The site on glycine dehydrogenase (aminomethyl-transferring) from Lentihominibacter faecis posed a problem of mixed chemistry. A binder had to cover a helical face rich in leucine and phenylalanine while also accommodating polar side chains, lysines and the backbone of an adjacent loop. All structures here were modelled, and whether a swap helped or hurt binding was a prediction that no experiment checked.

Target sequence, possibly a single domain of the enzyme: MISFAFSLLTSFNNSLYAQKEIGKIKGVKAPVFQSANYSEFVVDFNNSGKTIKEINKALLKKGIFGGKDLSKDFPQFAQSALYCVTEIHTKEDIDKLVFALKEVF

Starting minibinder, 86 residues: SRREEMRRLRELLKRDPEAFFEEMARRFGVSESLTEEVRRMFEEIMENVEELAAEGSDDFDVDEVLLQLVYKLYYVFYLLHLAQNN

Structure prediction before any mutation:
Amino acid sequence: MISFAFSLLTSFNNSLYAQKEIGKIKGVKAPVFQSANYSEFVVDFNNSGKTIKEINKALLKKGIFGGKDLSKDFPQFAQSALYCVTEIHTKEDIDKLVFALKEVF
Amino acid sequence: SRREEMRRLRELLKRDPEAFFEEMARRFGVSESLTEEVRRMFEEIMENVEELAAEGSDDFDVDEVLLQLVYKLYYVFYLLHLAQNN
């Protein structure tokens, strides 16, 4: 019970940290908008020069799963992806994702 | 209403975080040590919030983020209350 209570705050903070670090990447916007679920956030790659398919393929070669491509189900989110970051991720896990994303561009 | 109370608590959190945590601890009967741990986590969260706000995300609404944080803090104190009574 106590560890679960604190995990809610860890999840909130990990998601904010990821949004902060991903949004620092040139041509990448995060978050696109506020959501009620702070474990998930939308990242806009339209100004990055690459498609979600290209980005996720490059990440996978580095052993990292990228965000869910939103353009298929929501055409208004061209080259945008849904990321999920929760309490199970460490700061190191998030830093690895950010570093890998920077290398893609 | 609950929404109005959460907005009032958000304004208290903004003006006087110490008073906010004292009120939550009192309201839910949560120990000083657990309350201090929640406050430390809140401070870490606020560092990220402030950086996101400062770096100019067009759609980053600090007041809405804080409102959601207040809802979550309220629930956390409720859960800590339950855990202490087991």

The binder met the target through its third and fourth helices and the loop between them. Each trial was compared with the baseline, the best design up to that point.

Trial 1 made two swaps in the fourth helix: K72→R, where lysine lay against target L8 and F12, and L79→M, where leucine touched target F4 and A5. The calculation found little difference, and the baseline stayed. Arginine hydrogen-bonded to the backbone of target L8 and N37, while methionine kept leucine's partners. Both swaps probably preserved the essential chemistry.

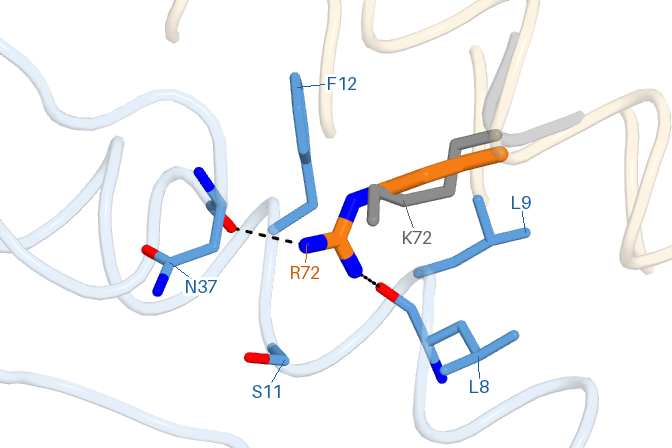
K72→R near target L8, F12 and N37, with the old side chain gray, the new one orange and target residues blue. Each close-up shows one of several predicted models, with close polar atoms joined by dashes; the text goes by what most predictions agree on, which may be fewer bonds.

Trial 2 combined E55→D with D59→G. Binder E55 had grazed target K20 and K24, and loop residue D59 had a salt bridge to target K29, a contact with V32 and a hydrogen bond to the Q34 backbone. The pair came out ahead in the prediction and became the baseline. D55 made no lasting contact, while G59 bonded backbone to backbone with target Q34 and binder F60 gained target P31. Glycine's flexibility may have let the loop settle, although neither swap was tested alone.

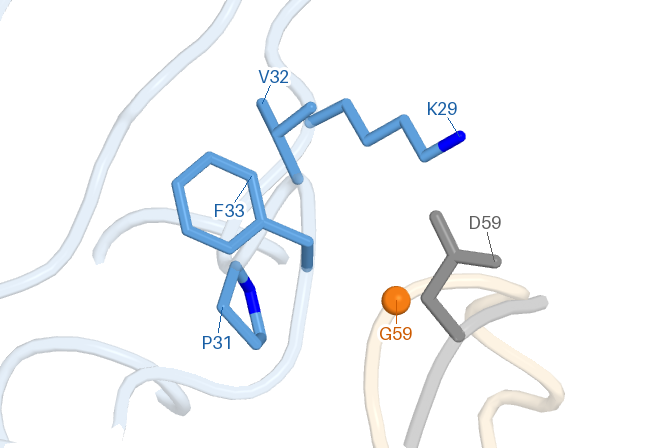
D59→G beside target K29, P31, V32 and F33.

Trial 3 introduced E37→R and A83→T, at positions touching target F6 and target M1 and I2, respectively. The predicted result was essentially unchanged, and neither was kept. Both new residues retained the old partners, suggesting tolerance at this end of the interface.

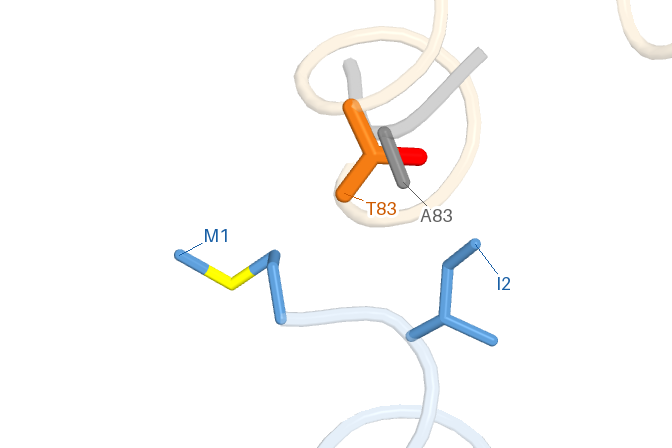
A83→T beside target M1 and I2.

Trial 4 tested K72→I alone, replacing the lysine that rested on target L8 and F12. It was computed to be unfavorable. Isoleucine touched target F12 and Y38 but lost L8. Given the earlier tolerance of arginine, the position seemed to suit a long, flexible chain with a charged tip.

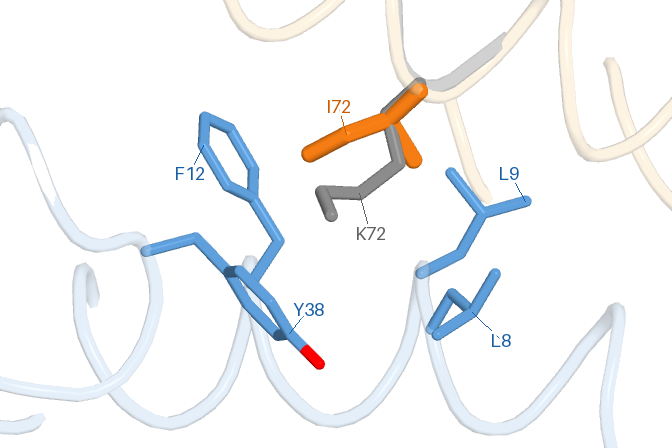
K72→I among target L8, L9, F12 and Y38.

In trial 5, E44→S shortened a third-helix residue that only brushed target N13. The calculation favored the swap, and it was carried forward. Serine formed a hydrogen bond to target N13, probably because its short side chain placed a hydroxyl where the longer glutamate could not pair well.

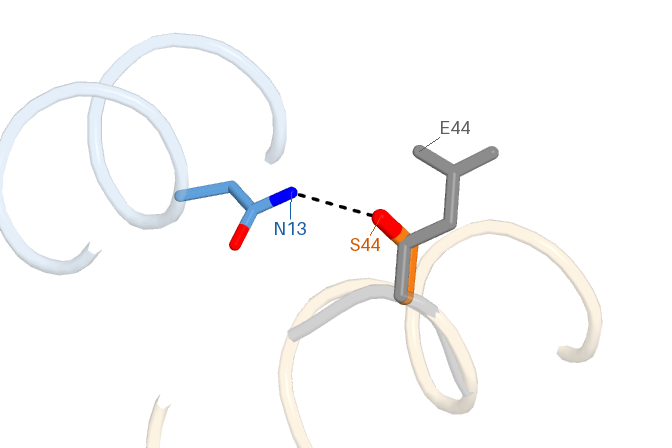
E44→S next to target N13.

Trial 6 comprised S44→E, S57→G, G59→A and V65→T. Binder S44 had bonded to target N13, S57 had skimmed target K29 through P31, G59 had paired with the target Q34 backbone, and V65 had touched target F12 and Q34. This design fell behind in the prediction. A59 kept the backbone bond and T65 bonded to target Q34, but G57 made no stable contact and E44 lost the bond to target N13. Reversing the previous swap plausibly explained part of the decline.

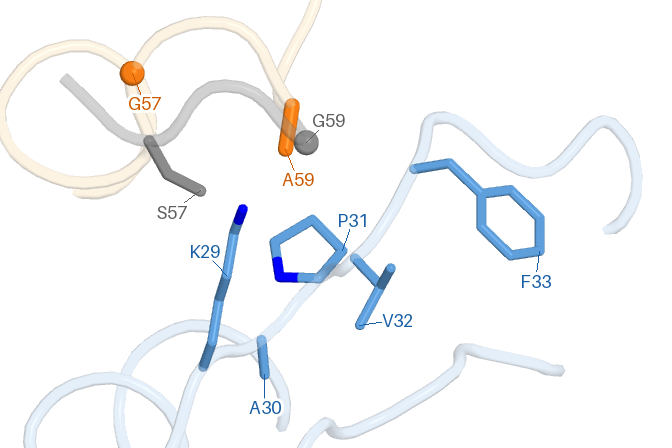
G59→A and S57→G along target K29 through F33.

Trial 7 paired D61→R with L69→Y. Loop residue D61 had touched target Q34 and bonded to its backbone, while L69 had rested on target F12. The calculation strongly disfavored the pair. R61 kept the backbone bond and Y69 reached target L9 as well as F12, but binder I45 lost target L9, and binder F60 lost target L16 and P31. The bulky tyrosine may have displaced its neighbors, though arginine could also have disturbed the loop.

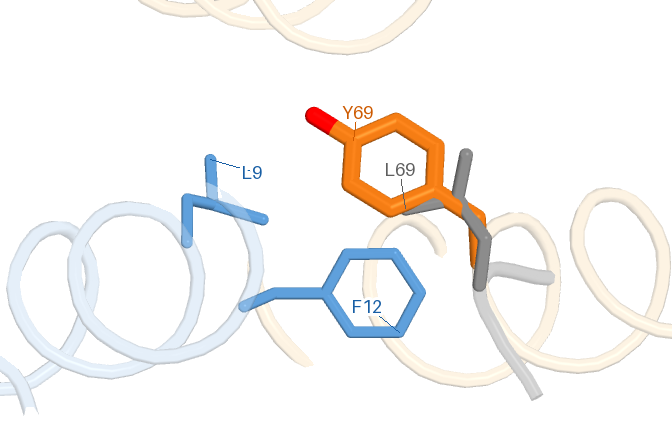
L69→Y against target L9 and F12.

Trial 8 made the single swap V76→Y, where valine sat against target A5, L8 and L9. The variant came out behind in the prediction. Tyrosine reached target I2 and F6 but left L8, and binder E37 and V38 both lost target F6. The ring apparently intruded on space that the third helix had used.

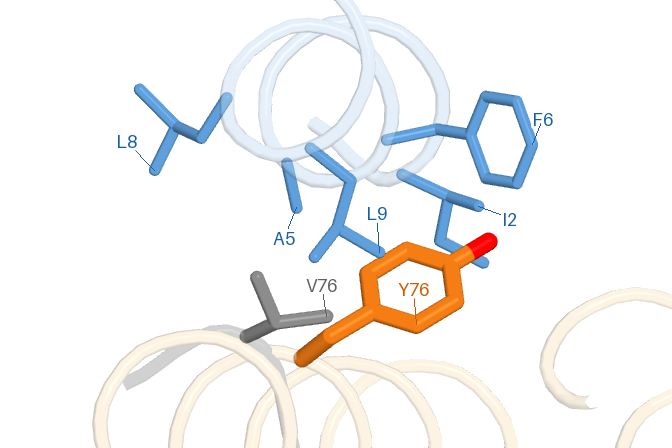
V76→Y among target I2, A5, F6, L8 and L9.

Trial 9 combined E51→W, F60→H, K72→M and Y75→V. Binder E51 had formed salt bridges with target K20 and K24, and F60 had covered target L16 and P31. Binder K72 and Y75 had both touched target L8, with K72 also bonding to target Y38. The set was computed to be highly unfavorable. W51 lay against the lysines without pairing charges, and H60 traded target L16 for a hydrogen bond to Q19. M72 added nonpolar contacts but lost the bond, and V75 scarcely reached target L8. Any of these losses could have contributed.

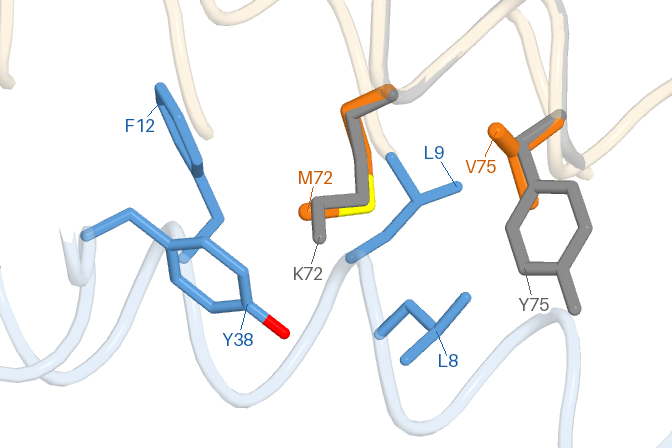
K72→M and Y75→V near target L8, L9, F12 and Y38.

Trial 10 joined E37→Q, at the contact with target F6, to F60→H, at the contact with target L16 and P31. The design fell far behind in the prediction. Q37 kept its partner, whereas H60 again exchanged target L16 for Q19, and binder G59 lost its backbone bond to target Q34. Because position 37 had tolerated arginine, histidine was the likelier cause, perhaps being too polar to anchor the loop on this hydrophobic patch.

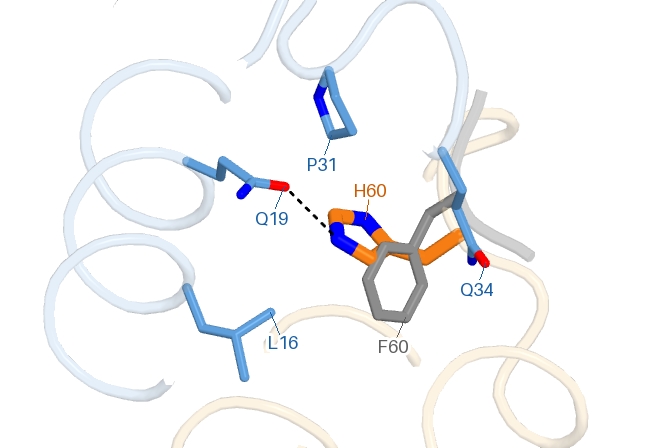
F60→H among target L16, Q19, P31 and Q34.

In trial 11, V65→L enlarged a residue lying against target F12 and Q34. The calculation disfavored it. Leucine touched target F12 and Y38, while binder F60 slid from target L16 and P31 to Q34, and the backbone bond of binder G59 disappeared. The extra bulk probably pushed the loop out of place.

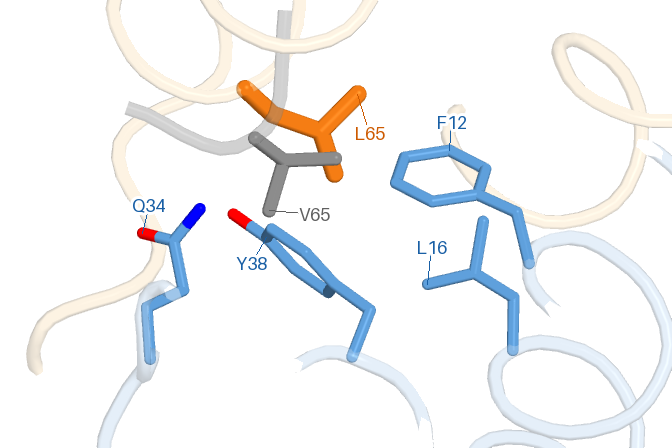
V65→L among target F12, L16, Q34 and Y38.

Trial 12 made the swaps M41→Q, S44→N, I45→L and L69→A. Binder M41 had touched target F6, L9 and T10, and S44 had bonded to target N13. Binder I45 had contacted target L9, F12 and N13, and L69 had met target F12. The computed effect was sharply unfavorable. Q41 and L45 made backbone hydrogen bonds with target N13, but Q41 lost target F6 and T10, and L45 lost target L9. N44 and A69 only grazed their partners, and the loop lost its backbone bonds to target Q34. The disruption was too widespread to assign to one swap.

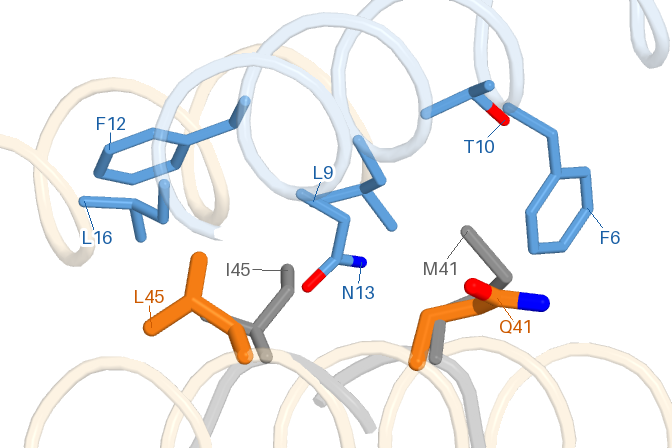
I45→L and M41→Q facing target F6, L9, T10, F12, N13 and L16.

Trial 13 tested L80→V, where leucine contacted target I2, A5 and F6. The prediction hardly moved, and the baseline was retained. Valine made only faint contact with target A5 and F6, suggesting that close packing here was dispensable.

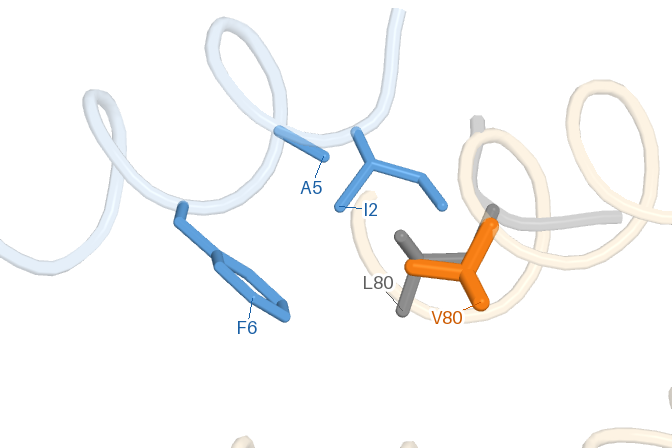
L80→V near target I2, A5 and F6.

Trial 14 combined E51→W, at the salt bridges to target K20 and K24, with A83→E, beside target M1 and I2. The calculation was indifferent, so neither was adopted. Tryptophan lay along both lysines, and E83 bonded to the backbone of target M1 and I2. Either the salt bridges mattered little or the new contacts offset their loss.

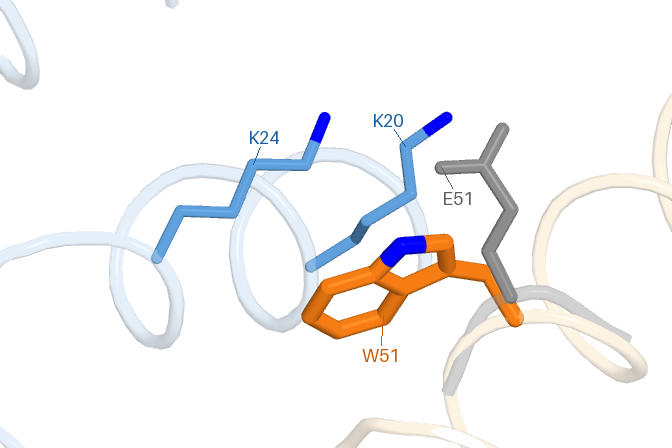
E51→W beside target K20 and K24.

Trial 15 brought together M41→N, V65→T, Y75→E and N85→H. Binder M41 had contacted target F6, L9 and T10, V65 had touched target F12 and Q34, Y75 had met target L8, and N85 had no regular partner. The combination was computed to be favorable and became the baseline. N41 kept only target L9, E75 retained target L8, and H85 remained unengaged. T65 held target F12 while bonding to Q34, and binder Q68 gained a bond to the target A36 backbone. Better polar pairing with the target loop may have helped, but threonine had also appeared in the disfavored trial 6, and no swap could be credited alone.

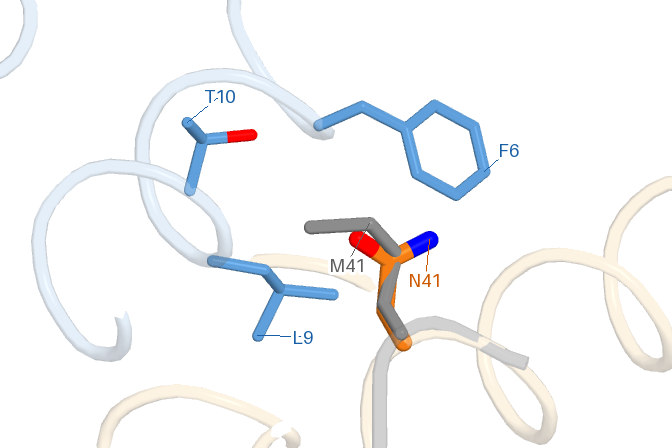
M41→N facing target F6, L9 and T10.

Trial 16 isolated L69→A, at the contact with target F12. The variant drew level in the prediction and was not kept. Alanine still touched target F12, although binder I45 and L73 lost target L9 and binder T65 lost target F12. The contacts did not explain why these losses cost so little.

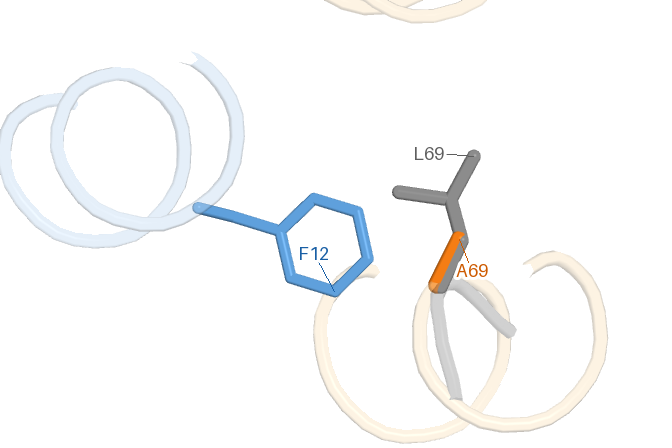
L69→A beside target F12.

Trial 17 altered the fourth helix with E64→K, Q68→L, K72→Y and V76→I. Binder E64 had touched target Q34, and Q68 had bonded to target Q34 and the S35 and A36 backbone. Binder K72 had contacted target L8 and F12 and bonded to Y38, while V76 had met target A5 and L9. The set was disfavored by the calculation. K64 kept its partner and I76 added target L8, but L68 and Y72 made only nonpolar contacts. The loss of hydrogen bonds to the target loop was a plausible cause.

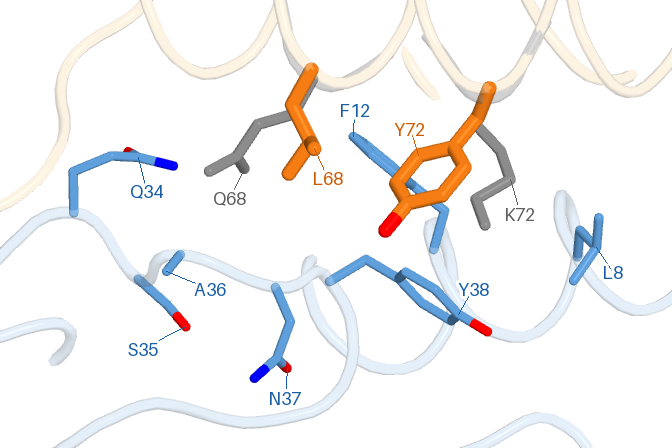
Q68→L and K72→Y near target L8, F12 and Q34 through Y38.

The best design came from trial 15 and carried M41→N, E44→S, E55→D, D59→G, V65→T, Y75→E and N85→H. It came out far ahead of the start in the prediction, with a confidently modelled interface.

Final sequence: SRREEMRRLRELLKRDPEAFFEEMARRFGVSESLTEEVRRNFESIMENVEELAADGSDGFDVDETLLQLVYKLYEVFYLLHLAQHN

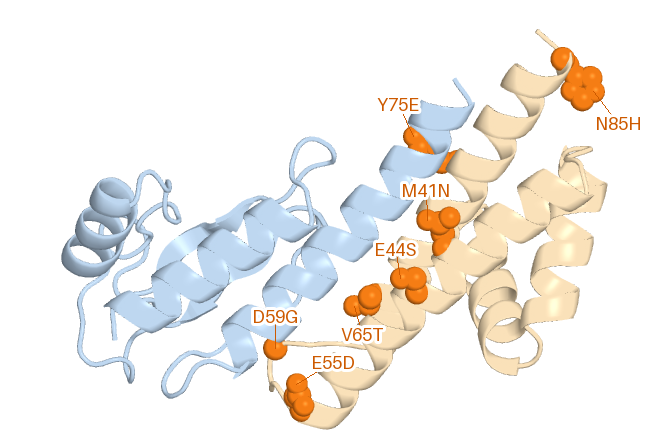
The final complex, with the target pale blue, the binder pale orange and side chains that differ from the start as orange spheres.

Overall, the predictions favored closely fitted nonpolar packing bordered by hydrogen bonds. Binder I45, L69 and V76 covered target L9 and F12, and phenylalanine at binder position 60 held the loop against target L16 and P31. Target N13 was best served by a small hydroxyl at binder position 44. The target loop from Q34 to Y38 was matched by glycine at 59, a compact residue at 65, glutamine at 68 and a long, positively charged side chain at 72, although much of this evidence came from combined swaps. Binder positions 37, 51, 79, 80 and 83 appeared more tolerant. The calculations argued against added bulk at 65, 69 and 76, histidine at 60, and exchanging the polar groups at 68 and 72 for hydrophobic ones, especially where a new contact displaced an existing one.